The target is a DUF86 domain-containing protein from Actinomycetota, possibly a single domain of it. The site is a helical surface, and the binder is a 63-residue minibinder that meets it with two helices of its own.

Target sequence: MAAAPGAGVTRVVTPRQFDPDVVQSRLRHMRKLLDDLESFGPVDFEALETDSKLRYAVERILTQLVEVAVGINAHIGATLIGSVQPGYTDSFNLPVEAGALTKEAAERVRPSAGARNVLVHEYLTVDYAKVAIAASRAPEDYGRYIQEIADFLLRREGG

Starting binder sequence: VKISKSERRKIFNRLFDLVMEVLSGKRGGSSRRRRRQARFLSALFSNFDDLDEEELEALYKAL

Co-folded model of the target and the binder:
């Protein structure tokens, strides 16, 4: 008797098909968020501490990058894997399993899911030095995520 | 000639825009042509970090 992977987990195969238009729209939005973030120039601890308008914009961009990426991950999971991952950090396993994202790229963006949770739910513990680090890394890390997911769409199109 | 990180980003963004146009079907043509374009762009996109400065300049002029 061959044991099913993930014993105790029931996979639900949905009738919905993978919709590349949904993914493309979300990739365009992520690119726009990165362009906006970079338009601010260097973002360091002092800038975040002293300029609340900049701080709120940076924090919102960072949380939206995570939310949009998790939405792509969920779409891939539901339509290509037949699985859901309720946690934001674990959702990045889904595109890796589908061959849409390398493990390396997933590991670069995964910490931002934790940072999003702090920014959304644990306001009193926000560390602006960590926000500055996340802002400095997001263009490269999410740029790579965008590149790999877009390449996945190209590979599916080319057949 | 040396290409800065900022210039590489601009070239990447132009390539990304072309990729999105091909994927959306806005460039027209047959599905066979679109599949061929997608295969070409995938090879280029996945190797982008490996392009030397001559290749990047050629890509920039082509875009």

One side of the target site runs from Q24 to E38 and includes L27, R28, R31 and D35. The other runs from R144 to G158, where nonpolar I146, A150, L153 and L154 lie among polar Q147, D151 and E157.

All structures and shifts in binding here are computed, and none is confirmed by measurement. Each mutant is built on and compared with the parent sequence, meaning the best design up to that point.

## Mutant 1: F16L and R39E

Introduce F16L and R39E and what you get is a large decline in predicted binding. In the binder's first helix, F16 rests against target L27, R28, R31 and I146. The smaller leucine reaches only R31 and I146, although binder M20 picks up L27. In the second helix, R39 hydrogen-bonds to the backbone of target G158, whereas glutamate only grazes that residue. Either loss could be responsible, and both changes are dropped.

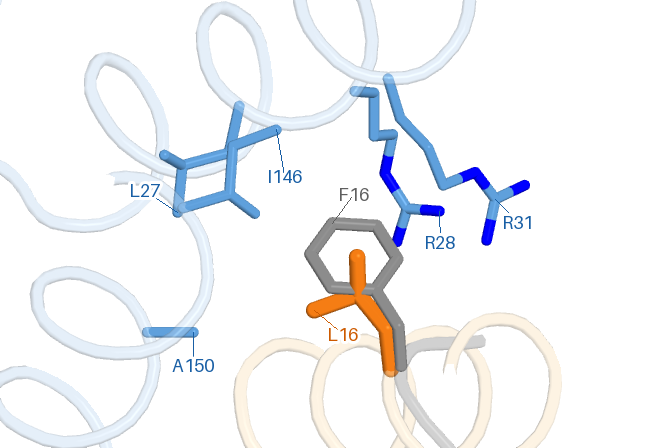
F16L beside target L27, R28, R31, I146 and A150, with the old side chain gray, the new one orange and target residues blue. In every panel, a dashed line is a polar contact in that particular model; some don't hold up in repeat predictions, and the text doesn't count them.

## Mutant 2: V19S

Variant V19S gives a predicted affinity gain. Position 19, in the binder's first helix, touches target L154 as either valine or serine, and binder F16 now also reaches target A150. Removing the branched side chain may let the helix settle closer, though the contacts do not establish this. V19S enters the parent sequence.

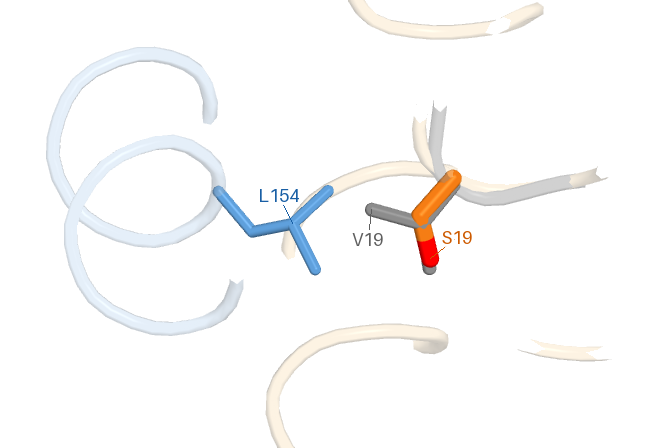
V19S next to target L154.

## Mutant 3: R8K

The binder with R8K should bind the target about as avidly as the parent sequence. Neither side chain makes a lasting target contact from this spot in the first helix, and the positive charge is conserved. The parent sequence keeps R8.

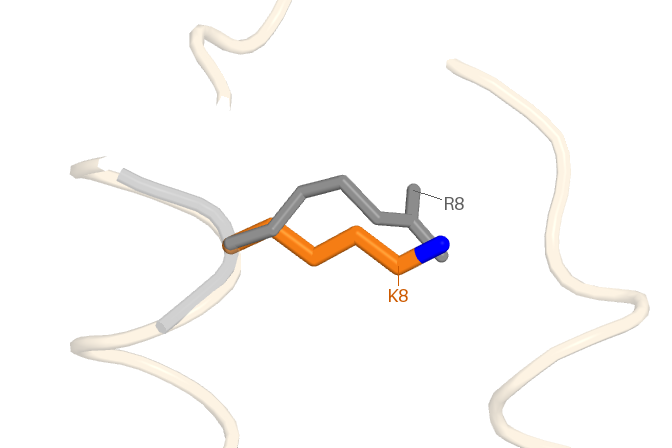
R8K, with no target residue near enough to be drawn.

## Mutant 4: F16Y

With F16Y applied, predicted binding to the target is sharply reduced. Tyrosine keeps target R31, I146 and A150 but loses L27 and R28, and binder M20 also lets go of target R28. The added hydroxyl finds no hydrogen-bond partner on the target. This suggests a snug, largely nonpolar recess, formed partly by arginine stems, that fits a plain phenyl ring. F16 stays.

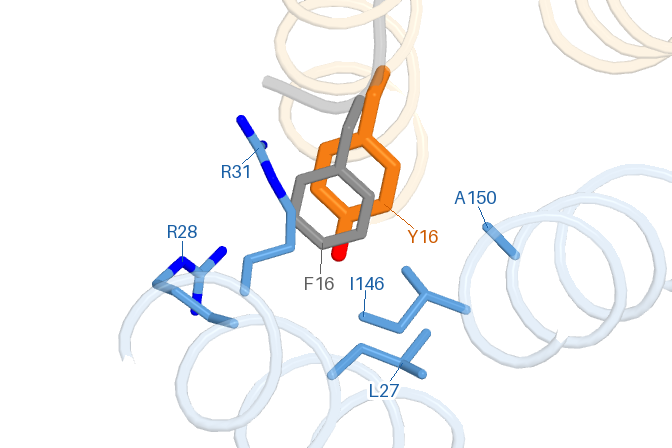
F16Y among target L27, R28, R31, I146 and A150.

## Mutant 5: S24A and A38M

For S24A with A38M, the predicted outcome is a large loss of affinity. Binder S24, late in the first helix, only brushes target Q24 and R28, and alanine just brushes Q24. Binder A38, in the second helix, sits against target L154 and E157, and methionine extends to G158 as well.

Binder S46 gains a hydrogen bond to target D151, but binder R34 loses its packing and salt bridge with target E157. Crowding by methionine is a plausible cause, although the pair does not isolate it. Neither change is kept.

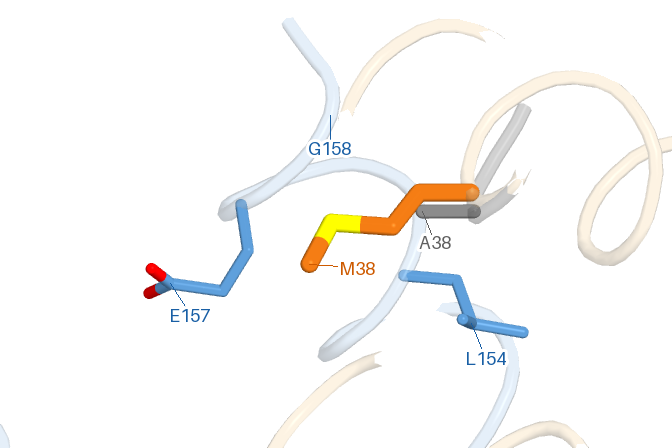
A38M against target L154, E157 and G158.

## Mutant 6: F12Y and R34E

Introduce F12Y and R34E and the model gives a steep decline in binding. In the binder's first helix, F12 lies against target I146 and Q147. Tyrosine keeps Q147 and hydrogen-bonds to the backbone of target G143 and Q147, but gives up I146. In the second helix, R34E removes the salt bridge to target E157 and leaves an acid that is likely repelled by it.

Binder F16 also loses target A150. New hydrogen bonds, from binder S30 to target E157 and through the backbone between binder L23 and target Q24, evidently do not compensate. The blame cannot be divided, and both changes are discarded.

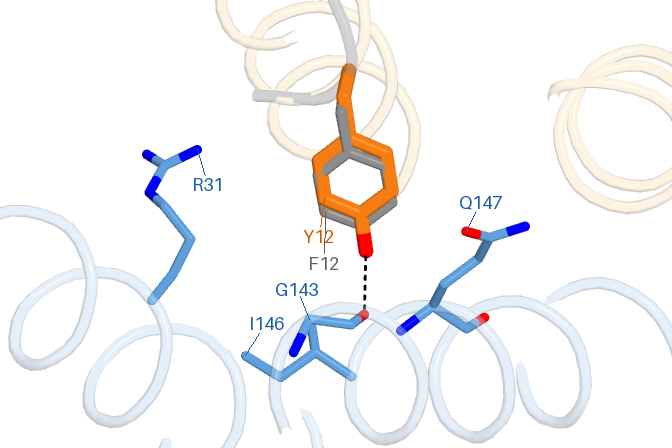
F12Y near target R31, G143, I146 and Q147.

## Mutant 7: S24E and L51F

The variant with S24E and L51F comes out at predicted affinity parity. Where serine hardly reached the target, binder E24 hydrogen-bonds to target Q24 and forms a salt bridge with target R28. Binder position 51 is in a loop and engages the target as neither leucine nor phenylalanine. The new polar contacts bring no visible net benefit, and the parent sequence stands.

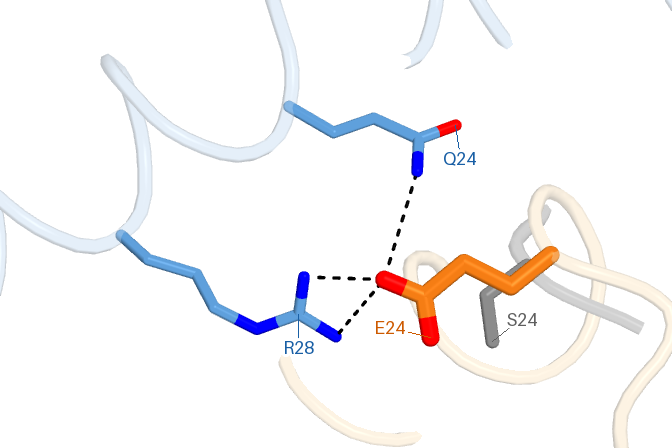
S24E facing target Q24 and R28.

## Mutant 8: M20S and F45L

The binder with M20S and F45L should bind the target less avidly than the parent sequence. M20, in the first helix, lies along target Q24 and R28. Serine keeps Q24 but trades the packing against R28 for a hydrogen bond.

F45, in the second helix, covers target Q147, A150, D151 and L154. Leucine retains a backbone hydrogen bond with Q147 but no longer packs against it. Both changes shorten a side chain, so the loss may reflect less buried surface at either position. Neither is carried forward.

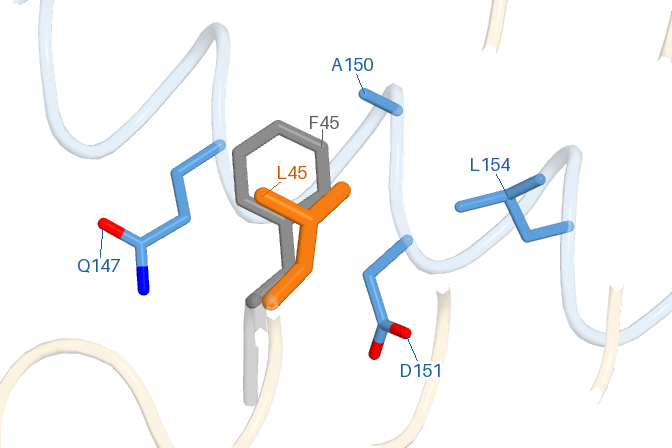
F45L over target Q147, A150, D151 and L154.

## Mutant 9: S24E

With S24E applied alone, binding to the target is predicted to be maintained. The glutamate again forms a hydrogen bond to target Q24 and a salt bridge to target R28. Such pairs may only just repay the cost of displacing water. The result also suggests that L51F was hiding no gain in mutant 7. The parent sequence is unchanged.

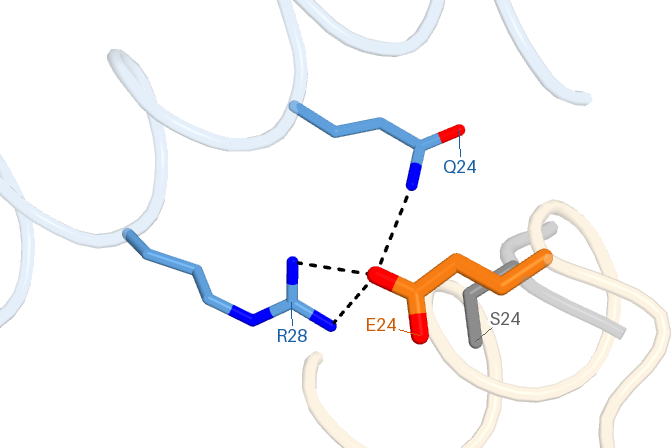
S24E with target Q24 and R28.

## Mutant 10: A38D

For A38D, the predicted outcome is a large loss of affinity. The model cannot place this binder reliably, so its new contacts are unknown. Alanine sits against target L154 and E157, where aspartate would put a negative charge beside both a nonpolar side chain and another acid. Together with mutant 5, this suggests room only for something small and uncharged. A38 stays.

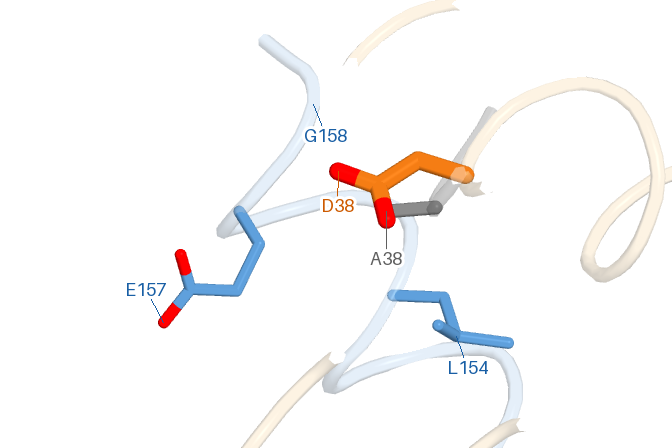
A38D with target L154, E157 and G158.

## Mutant 11: N13D

Introduce N13D and you get essentially no shift in predicted binding. N13, in the binder's first helix, hydrogen-bonds to target R31 and D35. Aspartate still lies against R31 and forms a salt bridge with it, but also brings like charge close to D35. Elsewhere, binder R9 pairs with target D35 and binder S46 hydrogen-bonds to target D151. Attraction and repulsion may roughly cancel, and N13 is retained.

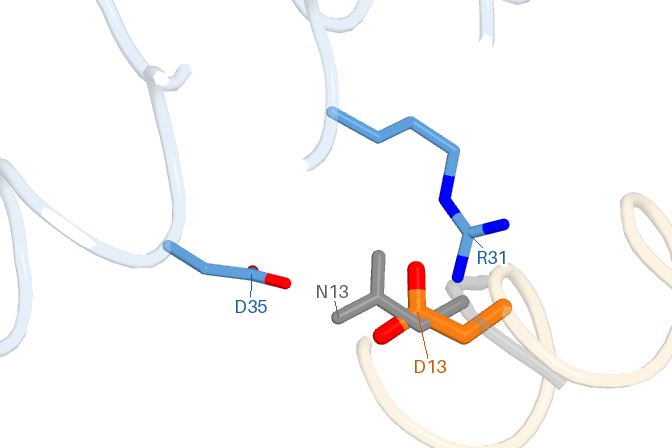
N13D beside target R31 and D35.

## Mutant 12: S24E and F45M

The variant with S24E and F45M shows a predicted affinity gain. Binder E24 forms its salt bridge with target R28. Binder M45 keeps everything phenylalanine had: the backbone hydrogen bond with target Q147 and packing across Q147, A150, D151 and L154.

Since S24E alone is neutral on the same parent sequence, the gain points to F45M, by itself or in concert with E24. The contacts do not show why, but flexible methionine may follow this surface better than a rigid ring while spanning more of it than leucine. Both changes enter the parent sequence.

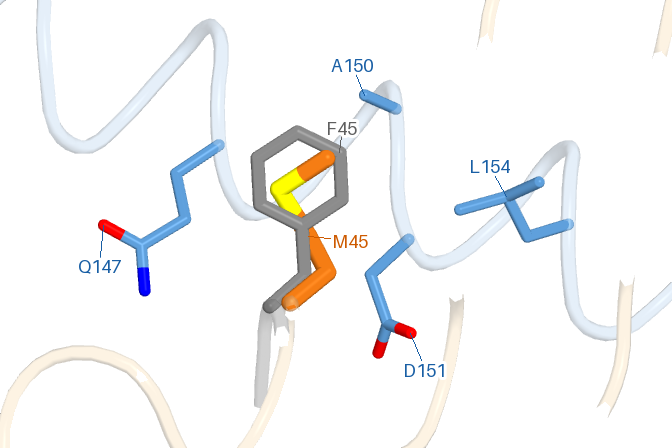
F45M over target Q147, A150, D151 and L154.

## Mutant 13: L23Q

The binder with L23Q should bind the target far less avidly than the parent sequence. L23, in the first helix, nestles among target Q24, L153, L154 and E157, touching both sides of the site. Glutamine loses L154 and only skims target P20, Q24, L153 and E157, while binder E24 comes to rest against target Q24. A polar amide appears to be a poor partner for the target's two leucines. L23 stays.

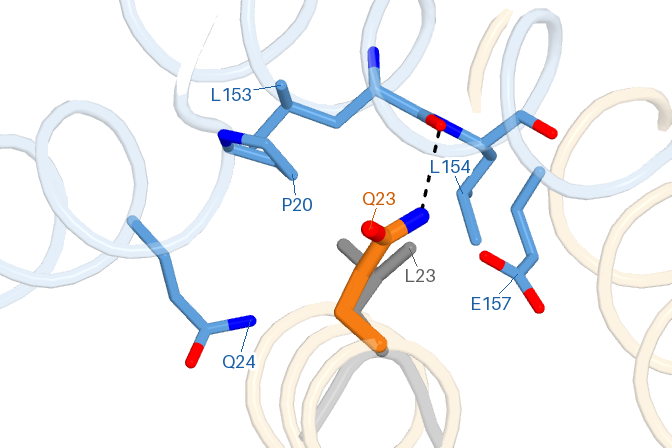
L23Q near target P20, Q24, L153, L154 and E157.

## Mutant 14: R9K and R35K

With R9K and R35K applied, predicted binding to the target holds steady. In the binder's first helix, K9 preserves arginine's packing and salt bridge with target E38 and adds a bridge to target D35. In the second helix, K35 still touches target G158 and adds a hydrogen bond to the backbone of target E157. Conserving the positive charges may be enough here, but the extra contacts earn nothing apparent. Neither change is adopted.

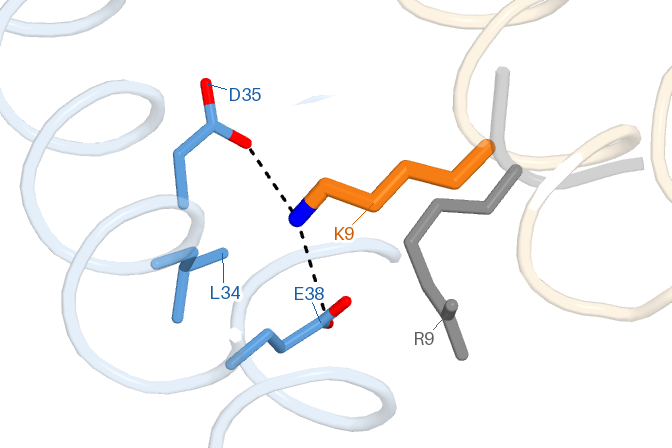
R9K near target L34, D35 and E38.

## Mutant 15: R35K

For R35K alone, the predicted outcome is much the same affinity. Lysine rests against target G158 as arginine does, this time without the hydrogen bond to target E157. The two basic residues seem interchangeable here, which implies that R9K is also close to neutral. The parent sequence keeps R35.

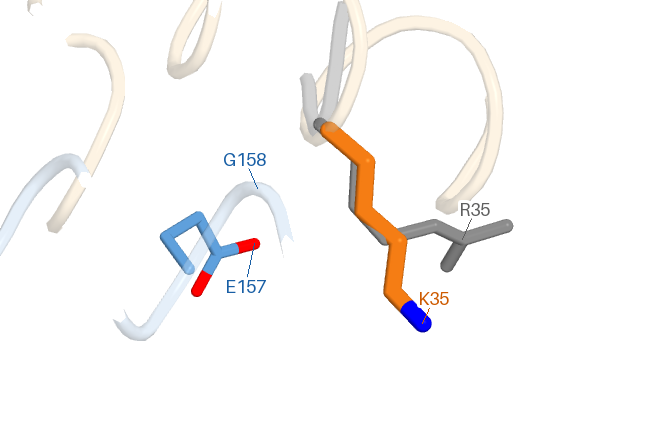
R35K beside target E157 and G158.

## Mutant 16: E21D and A43F

Introduce E21D and A43F and the result is an improvement in predicted binding. E21, in the binder's first helix, makes only glancing contact with target R28, whereas the shorter aspartate forms a salt bridge with it. Position 43, in the second helix, has no persistent target contact as alanine or phenylalanine. The salt bridge is the visible explanation, but an indirect effect of F43 cannot be excluded. Both changes are kept.

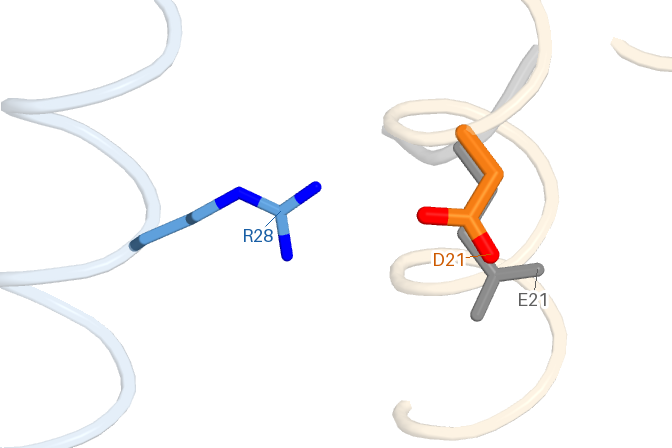
E21D next to target R28.

## The best design

Mutant 16 is the best design overall, carrying V19S, E21D, S24E, A43F and F45M. It is predicted to bind far better than the starting binder, and its interface is modelled with confidence.

Final binder sequence: VKISKSERRKIFNRLFDLSMDVLEGKRGGSSRRRRRQARFLSFLMSNFDDLDEEELEALYKAL

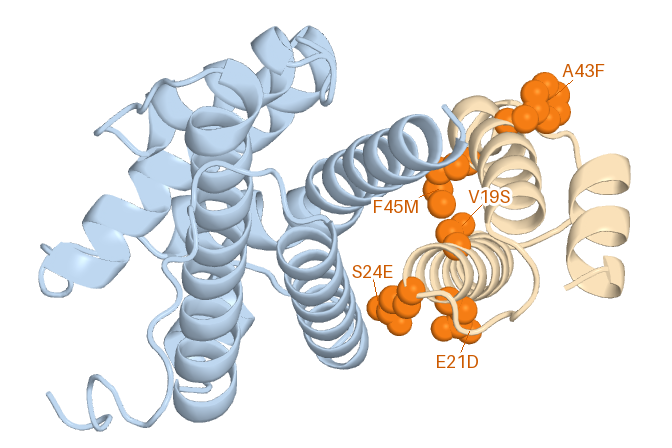
The whole final complex, with the target pale blue, the binder pale orange and the side chains that differ from the start as orange spheres.

## What this target wants

The predictions favor a closely fitted nonpolar core. That means phenylalanine at binder position 16, against target L27, R28, R31, I146 and A150, and leucine at 23, against target L153 and L154. Around target L154, they prefer small residues at binder positions 19 and 38, serine and alanine, and a long, flexible methionine at 45.

Around that core, the favored design matches the target's charges. Binder D17 pairs with target R31, binder D21 and E24 with target R28, and binder D49 with target R144. Binder R9 and R34 meet target E38 and E157. Lysine appears to serve as well as arginine at binder positions 9 and 35, but an added salt bridge does not by itself ensure a predicted gain.

The clearest things to avoid are a hydroxyl on the ring at binder position 16, a polar amide at 23 and an acid at 38. Paired changes also argue, less firmly, against bulk at 38, shorter side chains at 16, 20 and 45, tyrosine at 12, and acids at 34 or 39, which face the target's acidic C-terminal end.